Reading an antibody interface through its substitutions

The target is a transcription factor domain-containing protein from Penicillium digitatum, possibly just one domain of it. Its binding site combines a helical surface rich in aromatic and aliphatic side chains with neighbouring loops. All structures and binding effects described here are computed, not measured.

Target sequence: MIVSIVSAMMRYCVMAQLHLAESEPQVPNPTFSLEIQTRRRVFWSAYALDRFISWIYHIPNNIIDEHISVEVIHFSITQH

Starting antibody Fv: VH: QVQLQQSGAELVKPGASVKLSCKASGYTSPLSFMNWVRQRPEQGLEWIGWIYPRLGVTQYNEKFKGKATLTTDTSSSTAYMQLSRLTSEDSAVYFCARNDLLERSWYWGQGTLVTVSA VL: DIVMTQSPATLSVTPGDRVSLSCRASQSIRFDLHWYQQKSHESPRLLIKYATILVSGIPSRFSGSGSGSDFTLSINSVEPEDVGVYYCQNEYSPTLTFGAGTKLELK

Folding the sequences together gives this model.
């Protein structure tokens, strides 16, 4: 069931602390860190699916914004 | 900021199909959708449907199921709406509009006039 | 589908009037309601998002109130440039329906 899968994805992100800025490796330039950029993309992709499914099914979000400190990634519409 | 550029006006005959385009530029969040809206002469706004470009998932107003088909080409950042079996009732301005549930924003294209005439 | 009912259909005003436009939803849509202004031959312009949030660049004479199923757009001192049609739209349901609109015109 898609609702259960999306909930599990968010739970795994939280268990891996991907929602927390303090969990990221400290590096001189995070923009060029493949690890940090991958972590952020995984979290925000799961976040988007969670919000989408919650919108479609009128159910509560699996994570509230007050618990998120990781930096937001904005996608250029022309980038992949 | 998102900018939407729609294709030019169309003059078509009854029974034909037309494919309208809406090219997006700028930045967006992973939770944004391309909507299409019809406005017939001297009438209100009718929501046709949206497509979620990241997944290709669509939602349609029941009135437009079978009339409109929404697709996207993510490599060119272009959304399409195909209107089939056109009648004079389909003569209208068609807008694309992009909403973003994360950024809490809406952006509108300039509209495309479709005229269906024998 | 959530039906959005706007009233009145037409509102004739004098510049300086305070006016209120009504939008009712057929079920609760919480705060997920947007207001648009559309002038002749233009695309709709977003005025108020999520019932009460004034969009950047929109004059402060516009305000929104309400939640659940009853919503109001207020203009505290109408100006001649405010002539146009005003639409409400739900975003609570994935079926993003509009109201029929309220036409604002000068006496």

H: and L: mark the antibody's heavy and light chains, and unprefixed residues belong to the target. Numbering runs sequentially along each chain, not by an antibody scheme. Each step is compared with the template, the best design so far.

What does H:L31D do in CDR-H1? The modelled interaction gets much stronger, and this becomes the template. Leucine lay against Ala48, Arg51 and Phe52, whereas aspartate keeps only Ala48. Elsewhere, H:Arg54 gains a hydrogen bond to the Ser45 backbone, H:Leu101 reaches Phe52 and H:Leu102 reaches Trp44. The smaller side chain may let the other loops settle against the helix.

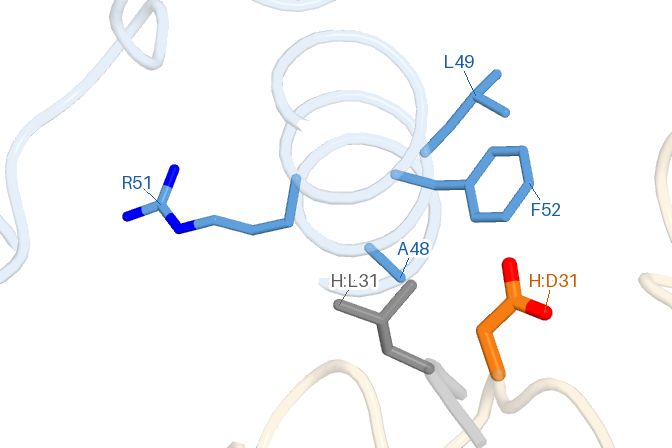
H:L31D near Ala48, Arg51 and Phe52, with the old side chain gray, the new one orange and target residues blue. Dashes in these pictures mark polar contacts in a single prediction; the discussion ignores those that don't recur across predictions.

How do H:Y27V in CDR-H1 and H:L101D in CDR-H3 fare together? They are predicted to be very harmful. In the template, H:Tyr27 touches Ser76 and H:Leu101 covers Ala48 and Phe52, but the variant cannot be placed reliably. Burying a charge against nonpolar residues is a plausible cost, though either substitution could be responsible.

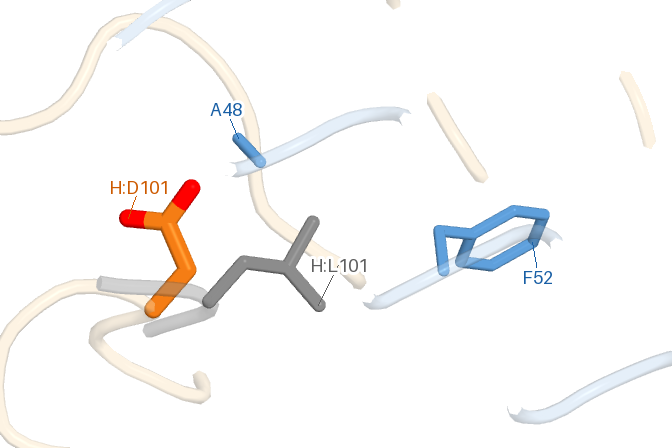
H:L101D near Ala48 and Phe52, with the variant laid onto the earlier design's pose.

What follows from H:E103L in CDR-H3? The modelled interaction is about the same, so the template stays. Glutamate's hydrogen bond to His74 disappears and leucine finds no lasting partner. Contacts from CDR-H1 to Ser76 and Ile77 also loosen, suggesting that these links to the target's terminal loop contribute little.

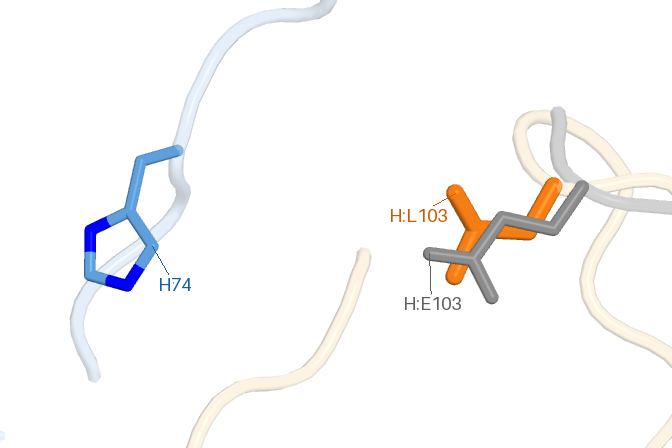
H:E103L beside His74.

What happens when H:G26F in CDR-H1 accompanies H:W50L in CDR-H2? The modelled interaction gets weaker. Glycine's backbone hydrogen bond to Ile77 goes, and phenylalanine makes no steady contact. Leucine retains Phe52 and Trp55 but misses Ile56, which the broader tryptophan also covered. That reduced coverage may matter, but the two effects cannot be separated.

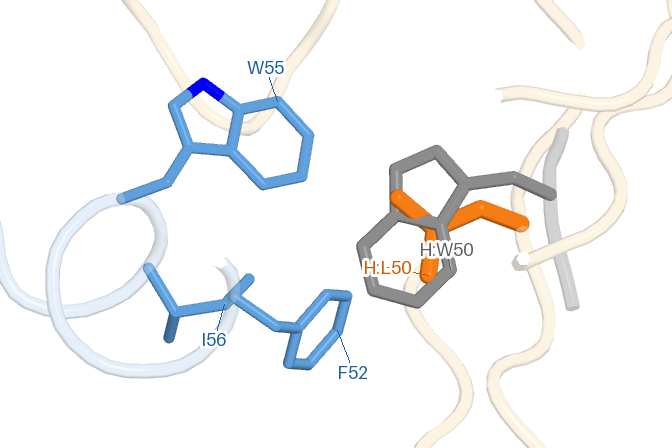
H:W50L with Phe52, Trp55 and Ile56.

And H:Y52P in CDR-H2 with L:L96I in CDR-L3? The pair is predicted to be severely harmful, and no dependable complex emerges. H:Tyr52 had rested on the target's Phe52, and L:Leu96 on Trp55. Proline removes an aromatic face and constrains the backbone, making it the likelier cause, though it is not tested alone.

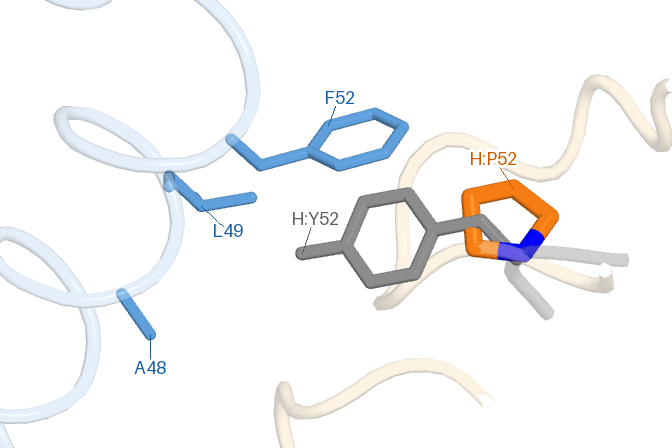
H:Y52P near Ala48, Leu49 and Phe52.

What is the effect of H:L102F in CDR-H3? The modelled interaction gets far weaker. Leucine fits among Trp44, Tyr47 and Ala48, while the phenylalanine variant has no trustworthy binding position. Both residues are hydrophobic, so the larger, rigid ring may simply not fit.

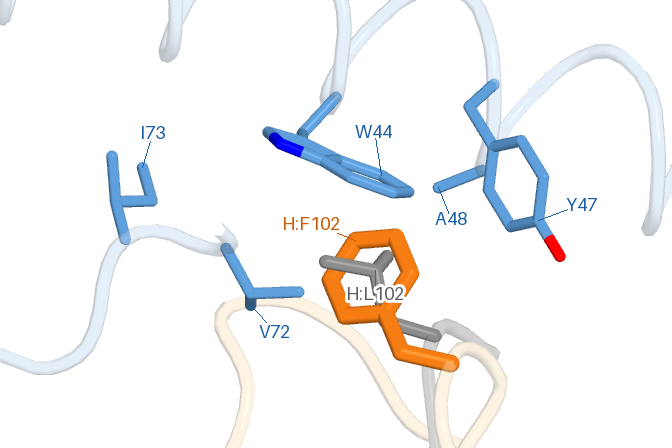
H:L102F among Trp44, Tyr47, Ala48, Val72 and Ile73.

How does L:Y92H in CDR-L3 turn out? It is predicted to be harmless, though no improvement, and is not kept. Tyrosine leans on His58, whereas the smaller histidine only grazes His58 and Trp55. Close packing here seems dispensable in this template.

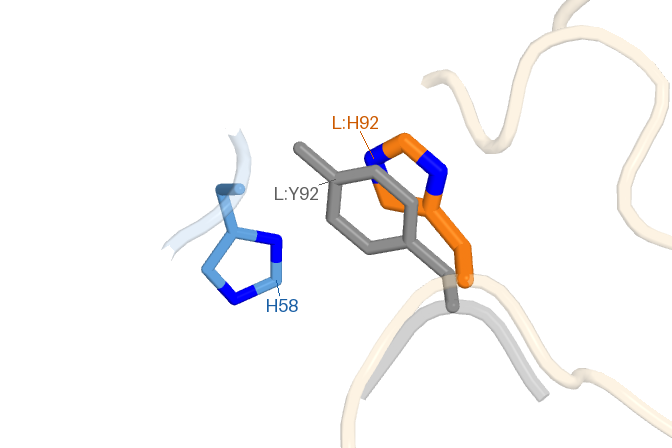
L:Y92H beside His58.

What comes of H:Y52F, which removes a hydroxyl in CDR-H2? The substitution is predicted to be harmful. The ring still meets Phe52 and adds Leu49, but nearby H:Arg54 loses its hydrogen bond to Ser45. The hydroxyl may help organize this loop, although it makes no evident hydrogen bond to the target itself.

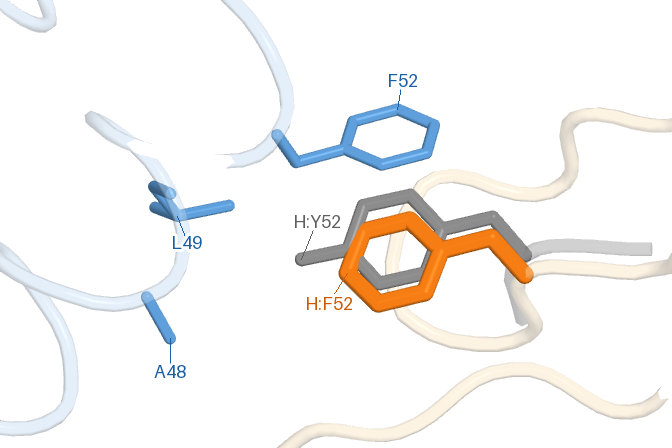
H:Y52F near Ala48, Leu49 and Phe52.

What about L:S93W in CDR-L3? The modelled interaction weakens. Serine only brushes Trp55 and His58, while tryptophan presses against His58. The contacts do not explain the decline, a reminder that more packing need not mean a better design.

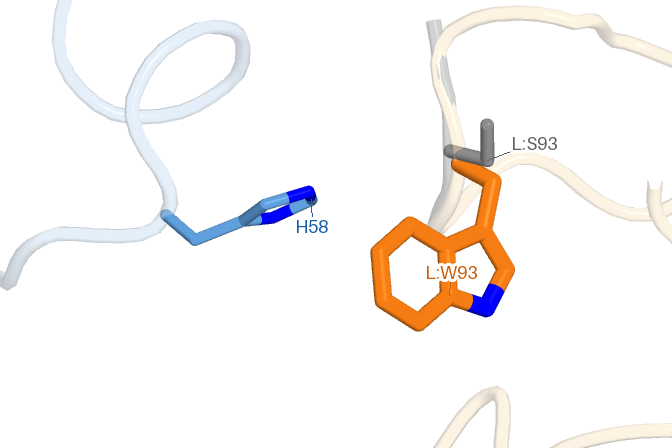
L:S93W beside His58.

How does the template respond to H:P30W in CDR-H1 plus H:L55T in CDR-H2? The modelled interaction gets much weaker, and the binding position becomes uncertain. Proline had touched Phe75, and leucine Leu49 and Phe52. Tryptophan could crowd the first site, or the short, polar threonine could leave the second poorly covered.

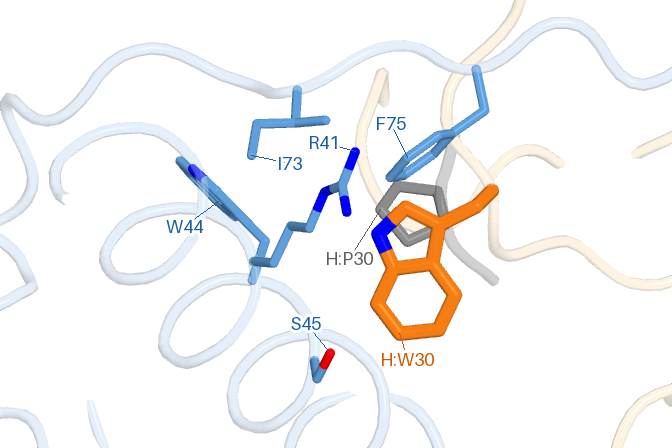
H:P30W near Arg41, Trp44, Ser45, Ile73 and Phe75.

What does L:E91P bring to CDR-L3? It is predicted to be very harmful. Glutamate lies against Trp55 and hydrogen-bonds to it through its own backbone, whereas the proline variant yields no credible arrangement. Proline's ring may distort the backbone geometry that this bond needs.

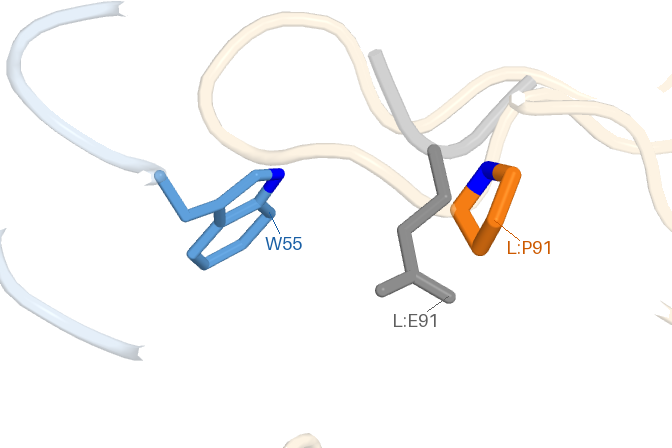
L:E91P beside Trp55, with the variant laid onto the earlier design's pose.

What happens with H:L102I in CDR-H3? The modelled interaction gets stronger, and the substitution joins the template. Isoleucine keeps Trp44 and Ala48 and trades Tyr47 for Val72, while H:Pro30 gains Ile73 and H:L55's leucine gains Ile2. Isoleucine matches leucine in size but branches nearer the backbone, so shape probably explains the gain, as it may explain phenylalanine's loss.

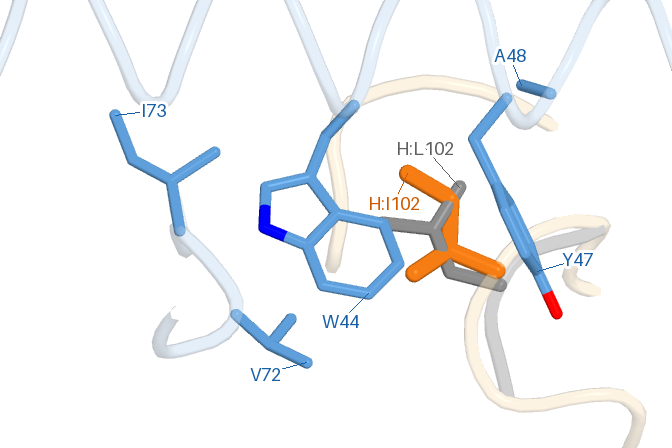
H:L102I among Trp44, Tyr47, Ala48, Val72 and Ile73.

Does L:P94Q in CDR-L3 make a difference? It is predicted to be harmless but without clear benefit, and the template stands. Proline touches Trp55 and Ile56. Glutamine gives up Trp55, stays against Ile56 and hydrogen-bonds to that residue's backbone. The new bond may roughly offset the lost packing.

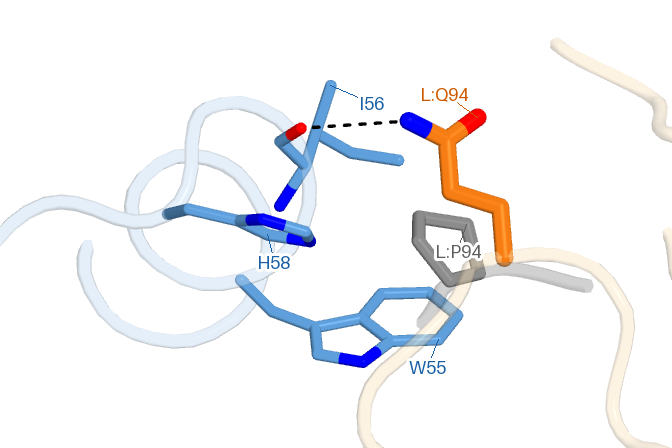
L:P94Q near Trp55, Ile56 and His58.

How do H:P30V in CDR-H1 and L:E91L in CDR-L3 combine? Together they are predicted to be harmful. Valine keeps Phe75 and swaps Ile73 for Trp44. Leucine preserves the backbone bond to Trp55 but not glutamate's packing there. H:Phe33 and H:Val57 also come away from Phe52, and H:Arg54 loses its bond to Ser45. These wider losses may explain the result, but cannot be assigned to either substitution.

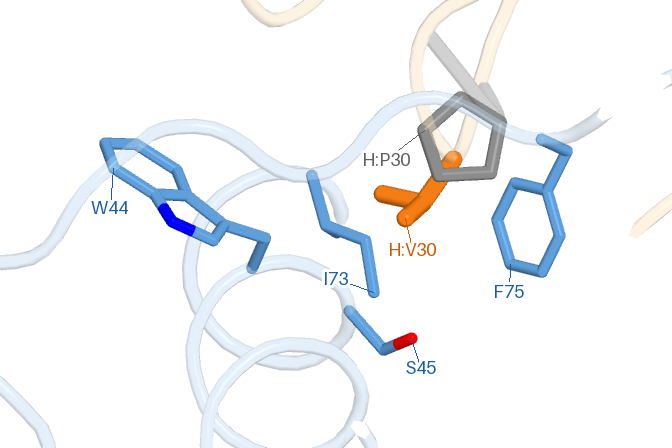
H:P30V near Trp44, Ser45, Ile73 and Phe75.

What results from H:G26L in CDR-H1 with L:L96I in CDR-L3? The modelled interaction is essentially unchanged, and neither is kept. H:Leu26 only skims Phe75, and backbone bonds from H:Gly26 to Ile77 and H:Thr28 to Phe75 vanish, again suggesting that the terminal loop is secondary. L:Ile96 still rests on Trp55, which strengthens the suspicion that H:Y52P caused the earlier pair's decline.

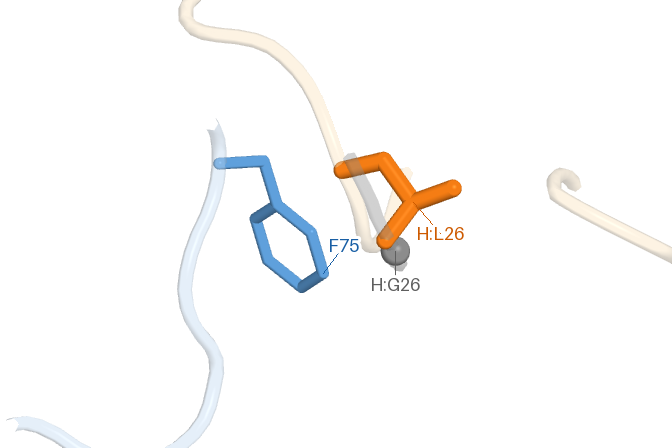
H:G26L near Phe75, with the old binder laid onto the new pose.

What if H:P30L in CDR-H1 is paired with L:P94Q in CDR-L3? The pair is predicted to be helpful, and both enter the template. Leucine leaves proline's partners, Ile73 and Phe75, for Arg41 and Trp44 on the helix. Glutamine again bonds to the Ile56 backbone, and L:Tyr92 gains hydrogen bonds to His58. Since L:P94Q alone made little difference, the gain probably comes from leucine's reach, by itself or together with glutamine.

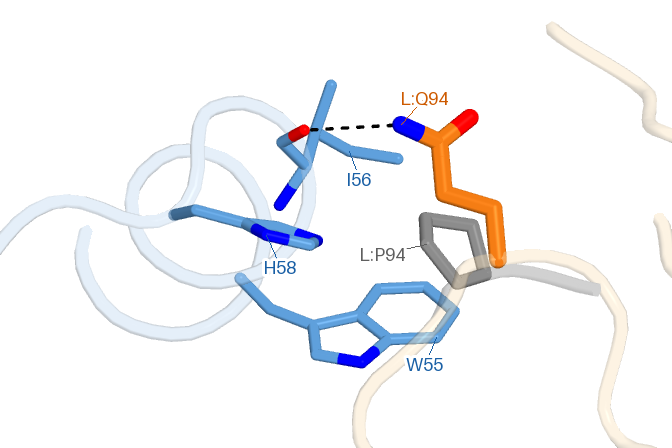
L:P94Q in this pairing, near Trp55, Ile56 and His58.

How does H:L55F in CDR-H2 compare? The modelled interaction gets weaker. Leucine spans Ile2, Leu49 and Phe52, but phenylalanine holds only Leu49. H:Val57 also loses Phe52, and hydrogen bonds to His74 and His58 drop away. A flat ring seems to suit this patch less well than a branched chain.

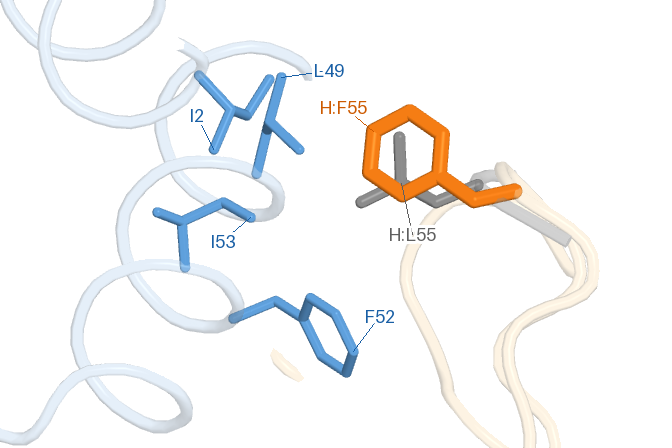
H:L55F near Ile2, Leu49, Phe52 and Ile53.

The best design overall carries H:P30L, H:L31D, H:L102I and L:P94Q, and its modelled interaction is far stronger than that of the starting antibody.

Final sequence: VH: QVQLQQSGAELVKPGASVKLSCKASGYTSLDSFMNWVRQRPEQGLEWIGWIYPRLGVTQYNEKFKGKATLTTDTSSSTAYMQLSRLTSEDSAVYFCARNDLIERSWYWGQGTLVTVSA VL: DIVMTQSPATLSVTPGDRVSLSCRASQSIRFDLHWYQQKSHESPRLLIKYATILVSGIPSRFSGSGSGSDFTLSINSVEPEDVGVYYCQNEYSQTLTFGAGTKLELK

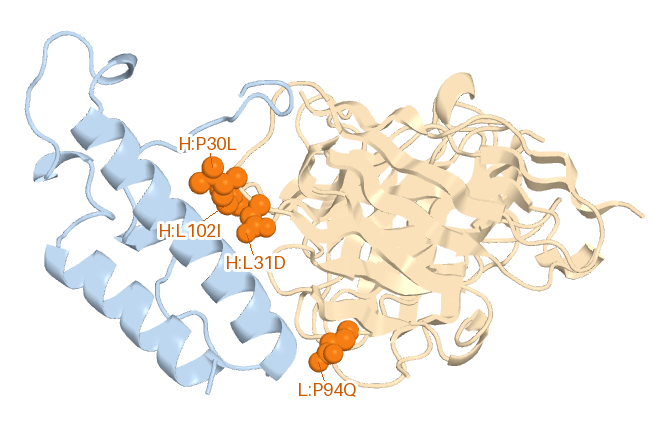
The final complex, with the target pale blue, the binder pale orange and side chains that differ from the start as orange spheres.

The predictions favor a binder that covers the hydrophobic helix face from Trp44 to Ile56. Aromatic H:Phe33, H:Trp50 and H:Tyr52 gather around Phe52, with tyrosine preferred to phenylalanine at H:52. Branched aliphatic side chains suit the neighbouring patches: H:Leu30 by Arg41 and Trp44, H:Leu55 by Leu49, H:Leu101 by Ala48 and Phe52, and H:Ile102 between Trp44 and Val72. At H:31, small, charged aspartate is favored over leucine. Hydrogen bonds from H:Arg54 to Ser45 and from the L:Glu91 backbone to Trp55 appear worth preserving, while those to the His74–Ile77 loop look more negotiable.

The predictions argue against aromatic rings at H:55, H:102 and L:93, and against proline at L:91. On less certain evidence from paired substitutions, they also discourage proline at H:52, a charge at H:101 and shrinking H:Trp50.